# Designing a minibinder against CbpM

How does a small protein hold on to a surface that is both greasy and charged? The site on CbpM, a chaperone modulator from Alphaproteobacteria, is mostly helical, with leucines and valines set among arginines and acidic residues. A binder must cover the hydrocarbon while leaving the polar groups with partners or access to water.

Target sequence: MMRWTAAQIVAEVGSVTHERLTVMVENGWVSPAIGPEGPAFDVLDKARIRLLCQLSDDLELDDETMPVVLSLLDQLYGLRRELKAIGTAIDRQPESVKADIRSAYKAFLDE

Starting binder, 84 residues: LPFPLSYSEARSFAESLASRAASSGDPERAKILVVIGLLLLFAAPVDDDDDDDDDDDDERRVRAYEVNQRFVSLYRRLRERARA

The two are predicted to dock like this:
Amino acid sequence: MMRWTAAQIVAEVGSVTHERLTVMVENGWVSPAIGPEGPAFDVLDKARIRLLCQLSDDLELDDETMPVVLSLLDQLYGLRRELKAIGTAIDRQPESVKADIRSAYKAFLDE
Amino acid sequence: LPFPLSYSEARSFAESLASRAASSGDPERAKILVVIGLLLLFAAPVDDDDDDDDDDDDERRVRAYEVNQRFVSLYRRLRERARA
Repeated sequence: MMRWTAAQIVAEVGSVTHERLTVMVENGWVSPAIGPEGPAFDVLDKARIRLLCQLSDDLELDDETMPVVLSLLDQLYGLRRELKAIGTAIDRQPESVKADIRSAYKAFLDE
Repeated sequence: LPFPLSYSEARSFAESLASRAASSGDPERAKILVVIGLLLLFAAPVDDDDDDDDDDDDERRVRAYEVNQRFVSLYRRLRERARA
């Protein structure tokens, strides 16, 4: 698992300063693990920081709106992941079971 | 399970929203349109575009963020063109 220090993030994400990164962490917009040399950012944290910079610089989202947008993105991804997992589980069933499920689902939609 | 739009349809609609946002004279309306596009692309199913079932969840999440990064970049370029 690769981790970056705050200094490494600032070097790799050219649109963020150390001061901006500290604010993002303090506001809870990114939540890195705490390592022996301070915050330790993973690949998800880095991608999220890049998007945060764009939302701030290009859309000028304020501090009140930023966490709402980020929360919605996280919730949507979670739902997408759960639906994929459910679909995979259904695909493993015998065809008769899948047909019953399809039938029940269509009946539900038609109510 | 059905999602209302395929990824291709979601992308096309999101790009339309970005174009409208770039042409808008109302900064708050433009923000709303771009945020709607971000949410649409983040929710859209990308499994048909990626056949590698061995990808872990972190890699998929990173790609979803990268799609959003490219979308905001598109909006910025369209906005710069409209204001030039």

Every structure and outcome here is computed; none is measured. Each variant is compared with the parent sequence, the best design so far. Substituted residues always belong to the binder.

## 1. Val46 to Leu

Q: Loop residue Val46 only grazes the target's Arg80. What does a longer side chain do?

A: It is predicted to be neutral, and the parent stays. Leu46 rests against Arg80, but the binder's Tyr65 loses its hydrogen bond to the target's Asp74.

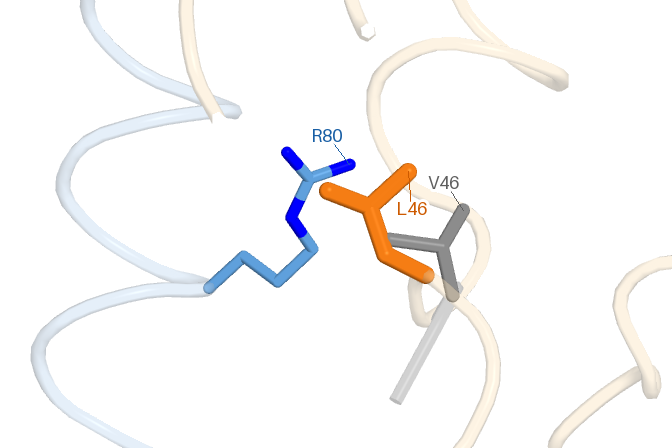
Val46 to Leu beside Arg80, with the old side chain gray, the new one orange and target residues blue. Each close-up shows one of several predicted models, with close polar atoms joined by dashes; a bond that most other predictions lack is treated as absent in the text.

## 2. Lys31 to Leu

Q: Lys31, in the second helix, lies against the target's Glu60. Can leucine take its place?

A: The variant underperforms badly in silico, with no reliable docking. This acidic loop plausibly suits lysine's flexible, charged side chain better than a branched hydrocarbon.

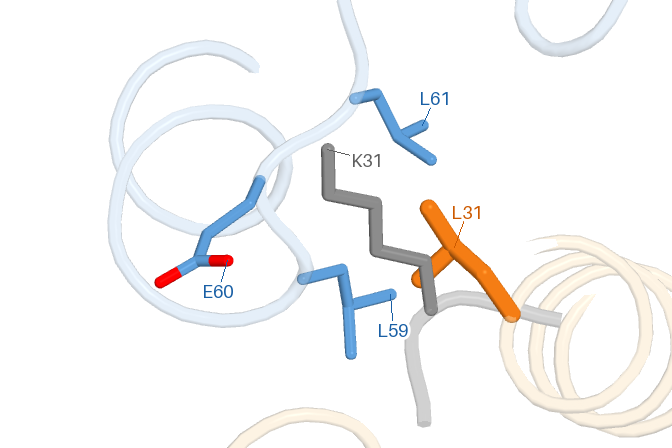
Lys31 to Leu, with the target's Leu59, Glu60 and Leu61.

## 3. Leu39 to Tyr, Gln69 to Ile, Arg76 to Tyr

Q: Leu39, in the second helix, touches the target's Leu72, Leu73 and Leu76. In the third helix, Gln69 hydrogen-bonds to target Ala47 and Gln54, and Arg76 forms a salt bridge with target Asp58. What if all three change?

A: The set is predicted to be strongly deleterious and yields no dependable complex. Crowding or lost polar pairings could be responsible, but the substitutions cannot be judged separately.

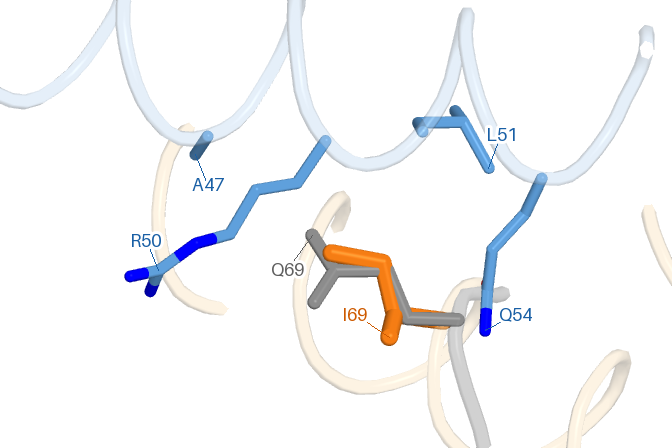
Gln69 to Ile, with the target's Ala47, Arg50, Leu51 and Gln54.

## 4. Leu39 to Tyr, Asp47 to Glu, Arg61 to Ser

Q: Leu39 meets the target's leucines, while loop residue Asp47 has no steady partner. Arg61, in the third helix, lies on target Leu44 and Tyr77 and pairs with Asp74, close to the like-charged Arg48. How does this combination fare?

A: It underperforms severely in silico, and its placement is uncertain. Tyr39 is shared with the previous variant, which makes it a suspect, but it is never tested alone.

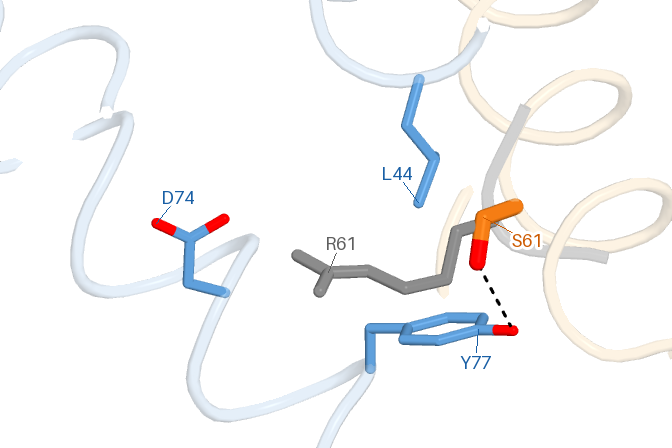
Arg61 to Ser, with the target's Leu44, Asp74 and Tyr77.

## 5. Asp47 to Arg, Arg60 to Lys, Tyr65 to His

Q: Asp47 has no regular contact, and Arg60 sits near the target's positive Lys84. Tyr65, in the third helix, covers target Ala47, Arg48 and Leu51 and hydrogen-bonds to Arg48 and Asp74. What follows from replacing them?

A: A strongly deleterious effect is predicted, with no trustworthy binding mode. Histidine may lack tyrosine's reach, though the other substitutions could also contribute.

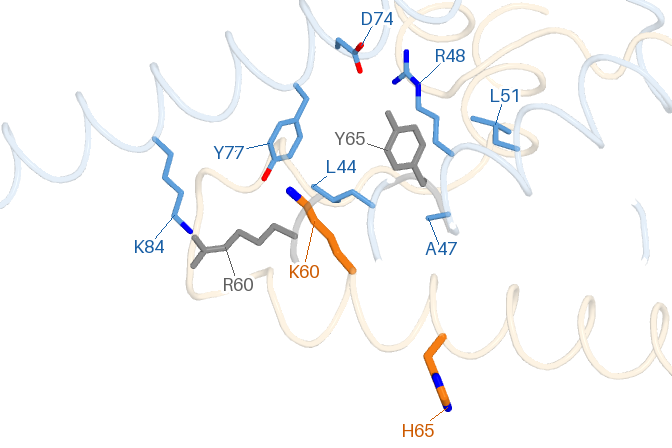
Tyr65 to His and Arg60 to Lys, laid onto the parent's pose, with the target's Leu44, Ala47, Arg48, Leu51, Asp74, Tyr77 and Lys84.

## 6. Phe42 to Leu, Asp58 to Leu, Val62 to Thr

Q: Loop residue Phe42 contacts the target's Leu73 and Tyr77, and its backbone bonds to Arg80. In the third helix, Asp58 touches target Leu44, and Val62 touches Val43 and Leu44. What does this exchange bring?

A: The result is neutral in silico, so the parent is kept. Leu42 adds target Leu76 but loses the backbone bond, Leu58 adds Val43, and Thr62 makes only glancing contact. Gains and losses may cancel.

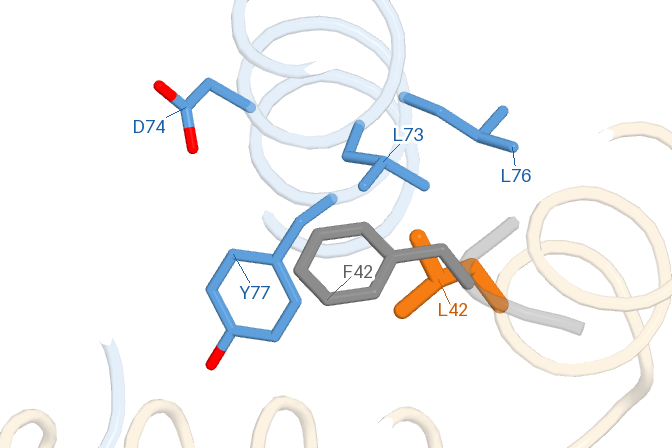
Phe42 to Leu, with the target's Leu73, Asp74, Leu76 and Tyr77.

## 7. Lys31 to Tyr, Ala43 to Tyr, Tyr65 to Asp

Q: Lys31 meets the target's Glu60, loop residue Ala43 meets Leu76, and Tyr65 spans Ala47, Arg48 and Leu51. What happens when aromatic rings are redistributed this way?

A: The variant underperforms by a wide margin in silico and finds no convincing fit. Added bulk could obstruct docking, as could a charge facing Leu51; the cause is unresolved.

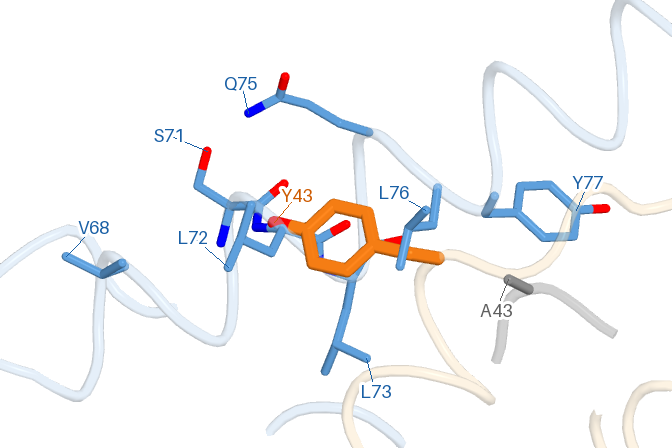
Ala43 to Tyr, laid onto the parent's pose, with the target's Val68, Ser71, Leu72, Leu73, Gln75, Leu76 and Tyr77.

## 8. Tyr65 to Arg

Q: Tyr65 both packs against and hydrogen-bonds to the target's Arg48. Can arginine, also large and able to hydrogen-bond, do the job?

A: This substitution alone is predicted to be highly deleterious, leaving the docking undefined. The site probably wants a broad, uncharged ring, which also fits the histidine and aspartate variants. Arginine may additionally repel Arg48.

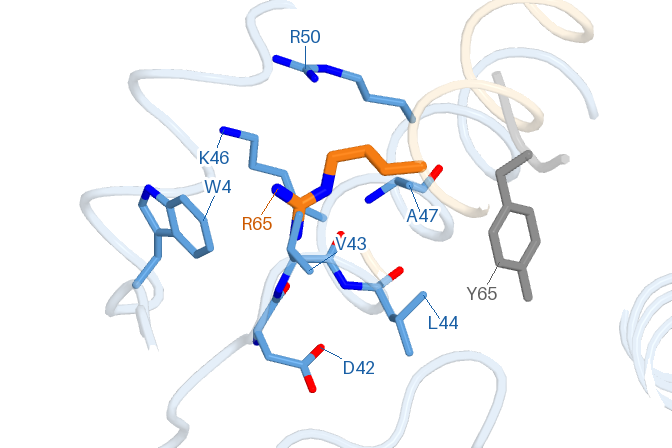
Tyr65 to Arg, laid onto the parent's pose, with the target's Trp4, Asp42, Val43, Leu44, Lys46, Ala47 and Arg50.

## 9. Val35 to Ile, Phe42 to Tyr, Asn68 to Leu

Q: Val35, in the second helix, touches the target's Val69. Phe42 lies on Leu73 and Tyr77, and Asn68, in the third helix, meets Leu51. What comes of changing them together?

A: The variant outperforms the parent in silico and replaces it. Ile35 and Tyr42 keep their partners, while Leu68 touches both Leu51 and Leu73, although Tyr65 loses its bond to target Asp74. Better hydrophobic coverage is a likely reason, but the credit belongs to the set.

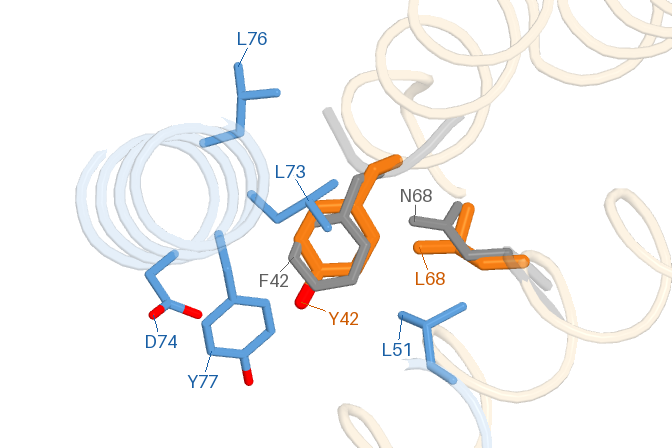
Phe42 to Tyr and Asn68 to Leu, with the target's Leu51, Leu73, Asp74, Leu76 and Tyr77.

## 10. Asp52 to Glu

Q: Asp52, in the acidic loop, has no lasting target contact. Does extra reach matter?

A: The change is predicted to be neutral and is not kept. Glu52 merely brushes the target's Lys84, probably remaining mostly in water.

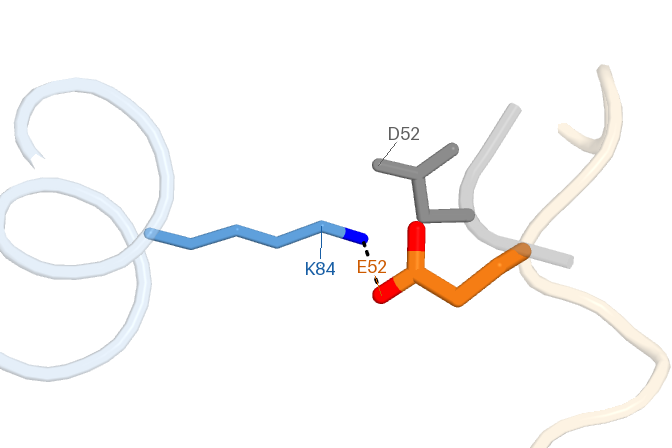
Asp52 to Glu, with the target's Lys84.

## 11. Asp54 to Leu

Q: Asp54, in the same loop, skims the target's Lys84. What if its charge goes?

A: Again the prediction is neutral, and the parent stands. Leu54 is just as peripheral, suggesting that this charge contributes little.

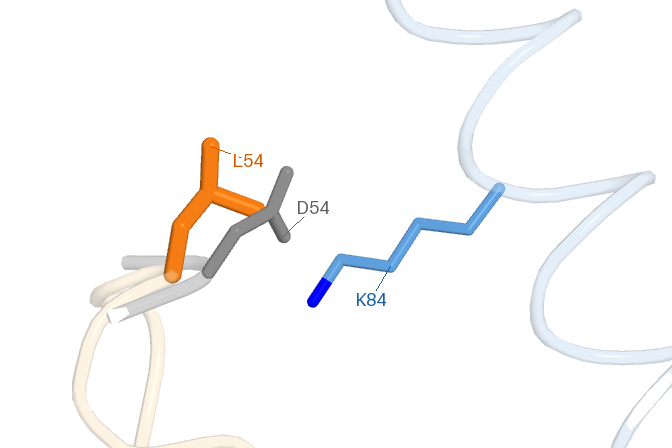
Asp54 to Leu, with the target's Lys84.

## 12. Val72 to Tyr

Q: Val72, in the third helix, sits against the target's Gln54 and Asp58. How does a ring do here?

A: It is predicted to be severely deleterious, and no credible complex emerges. The helices probably approach too closely to admit tyrosine.

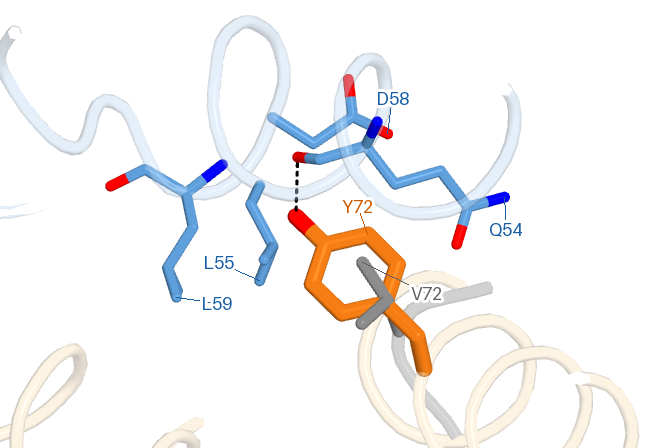
Val72 to Tyr, with the target's Gln54, Leu55, Asp58 and Leu59.

## 13. Tyr75 to Val

Q: One helical turn along, Tyr75 rests on the target's Leu59. What does a smaller side chain do?

A: The variant underperforms in silico and is dropped. Val75 still touches Leu59, and the binder's Val72 joins it, but the ring presumably covers that leucine more fully.

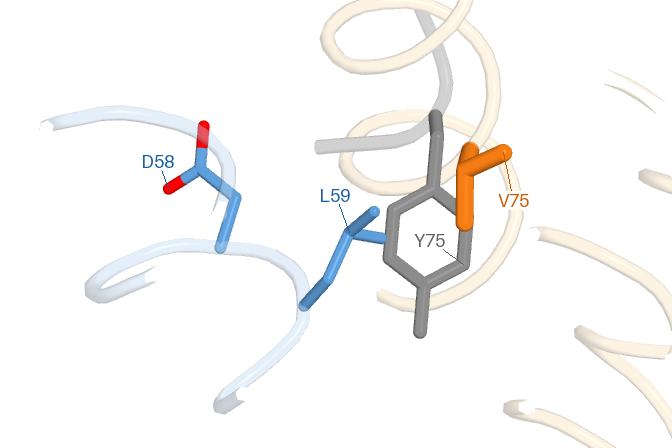
Tyr75 to Val, with the target's Asp58 and Leu59.

## 14. Arg61 to Gln

Q: Arg61 lies across the target's Leu44 and Tyr77. What is the effect of an uncharged amide?

A: It is predicted to be beneficial and joins the parent sequence. Gln61 keeps both contacts and adds a backbone-mediated hydrogen bond with Tyr77, while the binder's Lys31 bonds to the backbone of target Glu60. Glutamine may preserve the packing while removing positive charge near target Arg48.

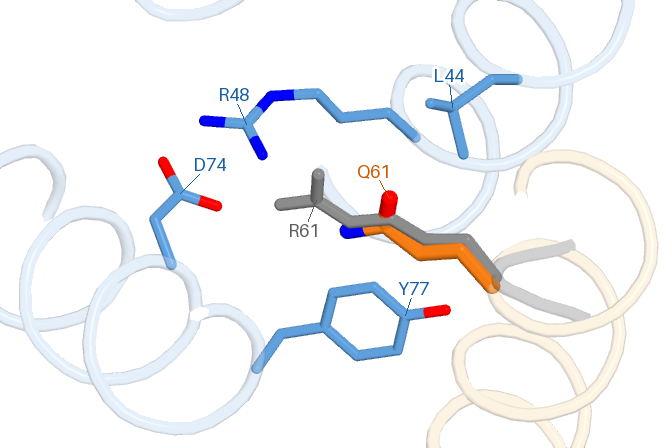
Arg61 to Gln, with the target's Leu44, Arg48, Asp74 and Tyr77.

## 15. Gln69 to Asn

Q: Gln69 bonds to the backbone of the target's Ala47, bonds to Gln54, and packs against Leu51 and Gln54. What if the amide is one carbon shorter?

A: The substitution is predicted to be deleterious, so glutamine stays. Asn69 hydrogen-bonds to Gln54 but loses the packing and the Ala47 bond, apparently for lack of reach.

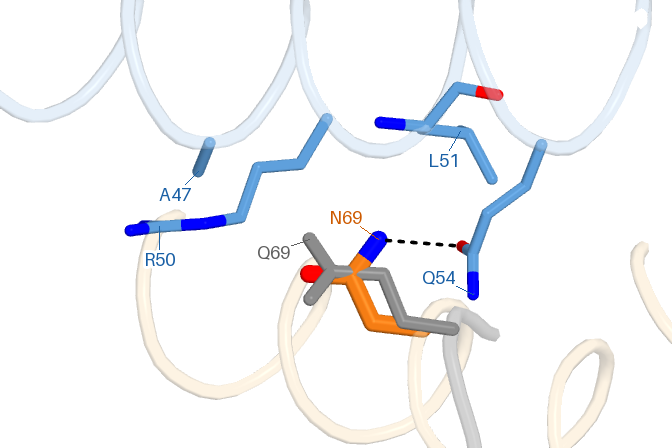
Gln69 to Asn, with the target's Ala47, Arg50, Leu51 and Gln54.

## 16. Ala44 to Pro

Q: Loop residue Ala44 now only brushes the target's Arg80. What does proline do here?

A: The variant outperforms the parent in silico and is carried forward. Pro44 nestles against target Tyr77, Arg80 and Arg81, and the binder's Leu39 and Pro45 gain backbone hydrogen bonds to Arg80 and Lys84, respectively. Binder Arg60 no longer crowds Lys84, Ala43 leaves target Leu76, and Lys31 shifts from Glu60 to Leu61. Proline may steady the loop while supplying a packing surface.

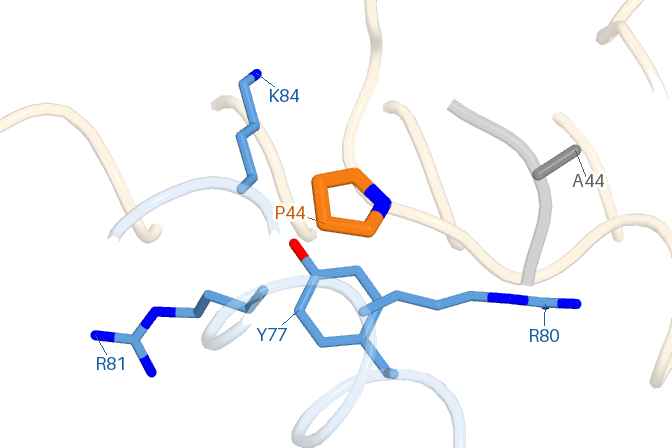
Ala44 to Pro, with the old binder laid onto the new pose, beside the target's Tyr77, Arg80, Arg81 and Lys84.

## What CbpM wants from a binder

This last variant is the best overall, carrying Ile35, Tyr42, Pro44, Gln61 and Leu68. It far outperforms the starting design in silico, with a confidently predicted interface.

Final sequence: LPFPLSYSEARSFAESLASRAASSGDPERAKILVIIGLLLLYAPPVDDDDDDDDDDDDERQVRAYEVLQRFVSLYRRLRERARA

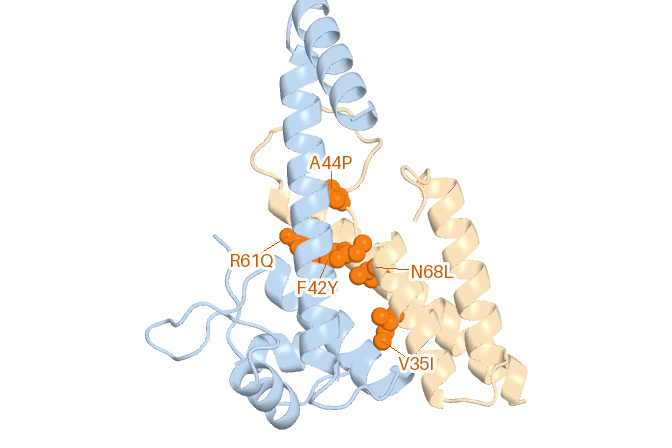
The final complex, with the target pale blue, the binder pale orange and side chains that differ from the start as orange spheres.

The predictions favor aliphatic side chains at binder positions 35, 39 and 68, facing the target's Val69 and leucines, and a compact one at 72. They favor Tyr65 across target Ala47, Arg48 and Leu51, and Tyr75 over Leu59. In the loop, Pro44 suits the surface around target Tyr77 and Arg80, with Tyr42 alongside.

Among polar binder residues, they favor Lys31 by the target's acidic loop, uncharged Gln61, and the full length of Gln69. Arg76 keeps its salt bridge to target Asp58, though its value is never isolated.

They disfavor leucine at 31, arginine at 65, tyrosine at 72, and shortening 69 or 75; tyrosine at 39 remains suspect. The substitutions tried at peripheral loop positions 46, 52 and 54 make little predicted difference.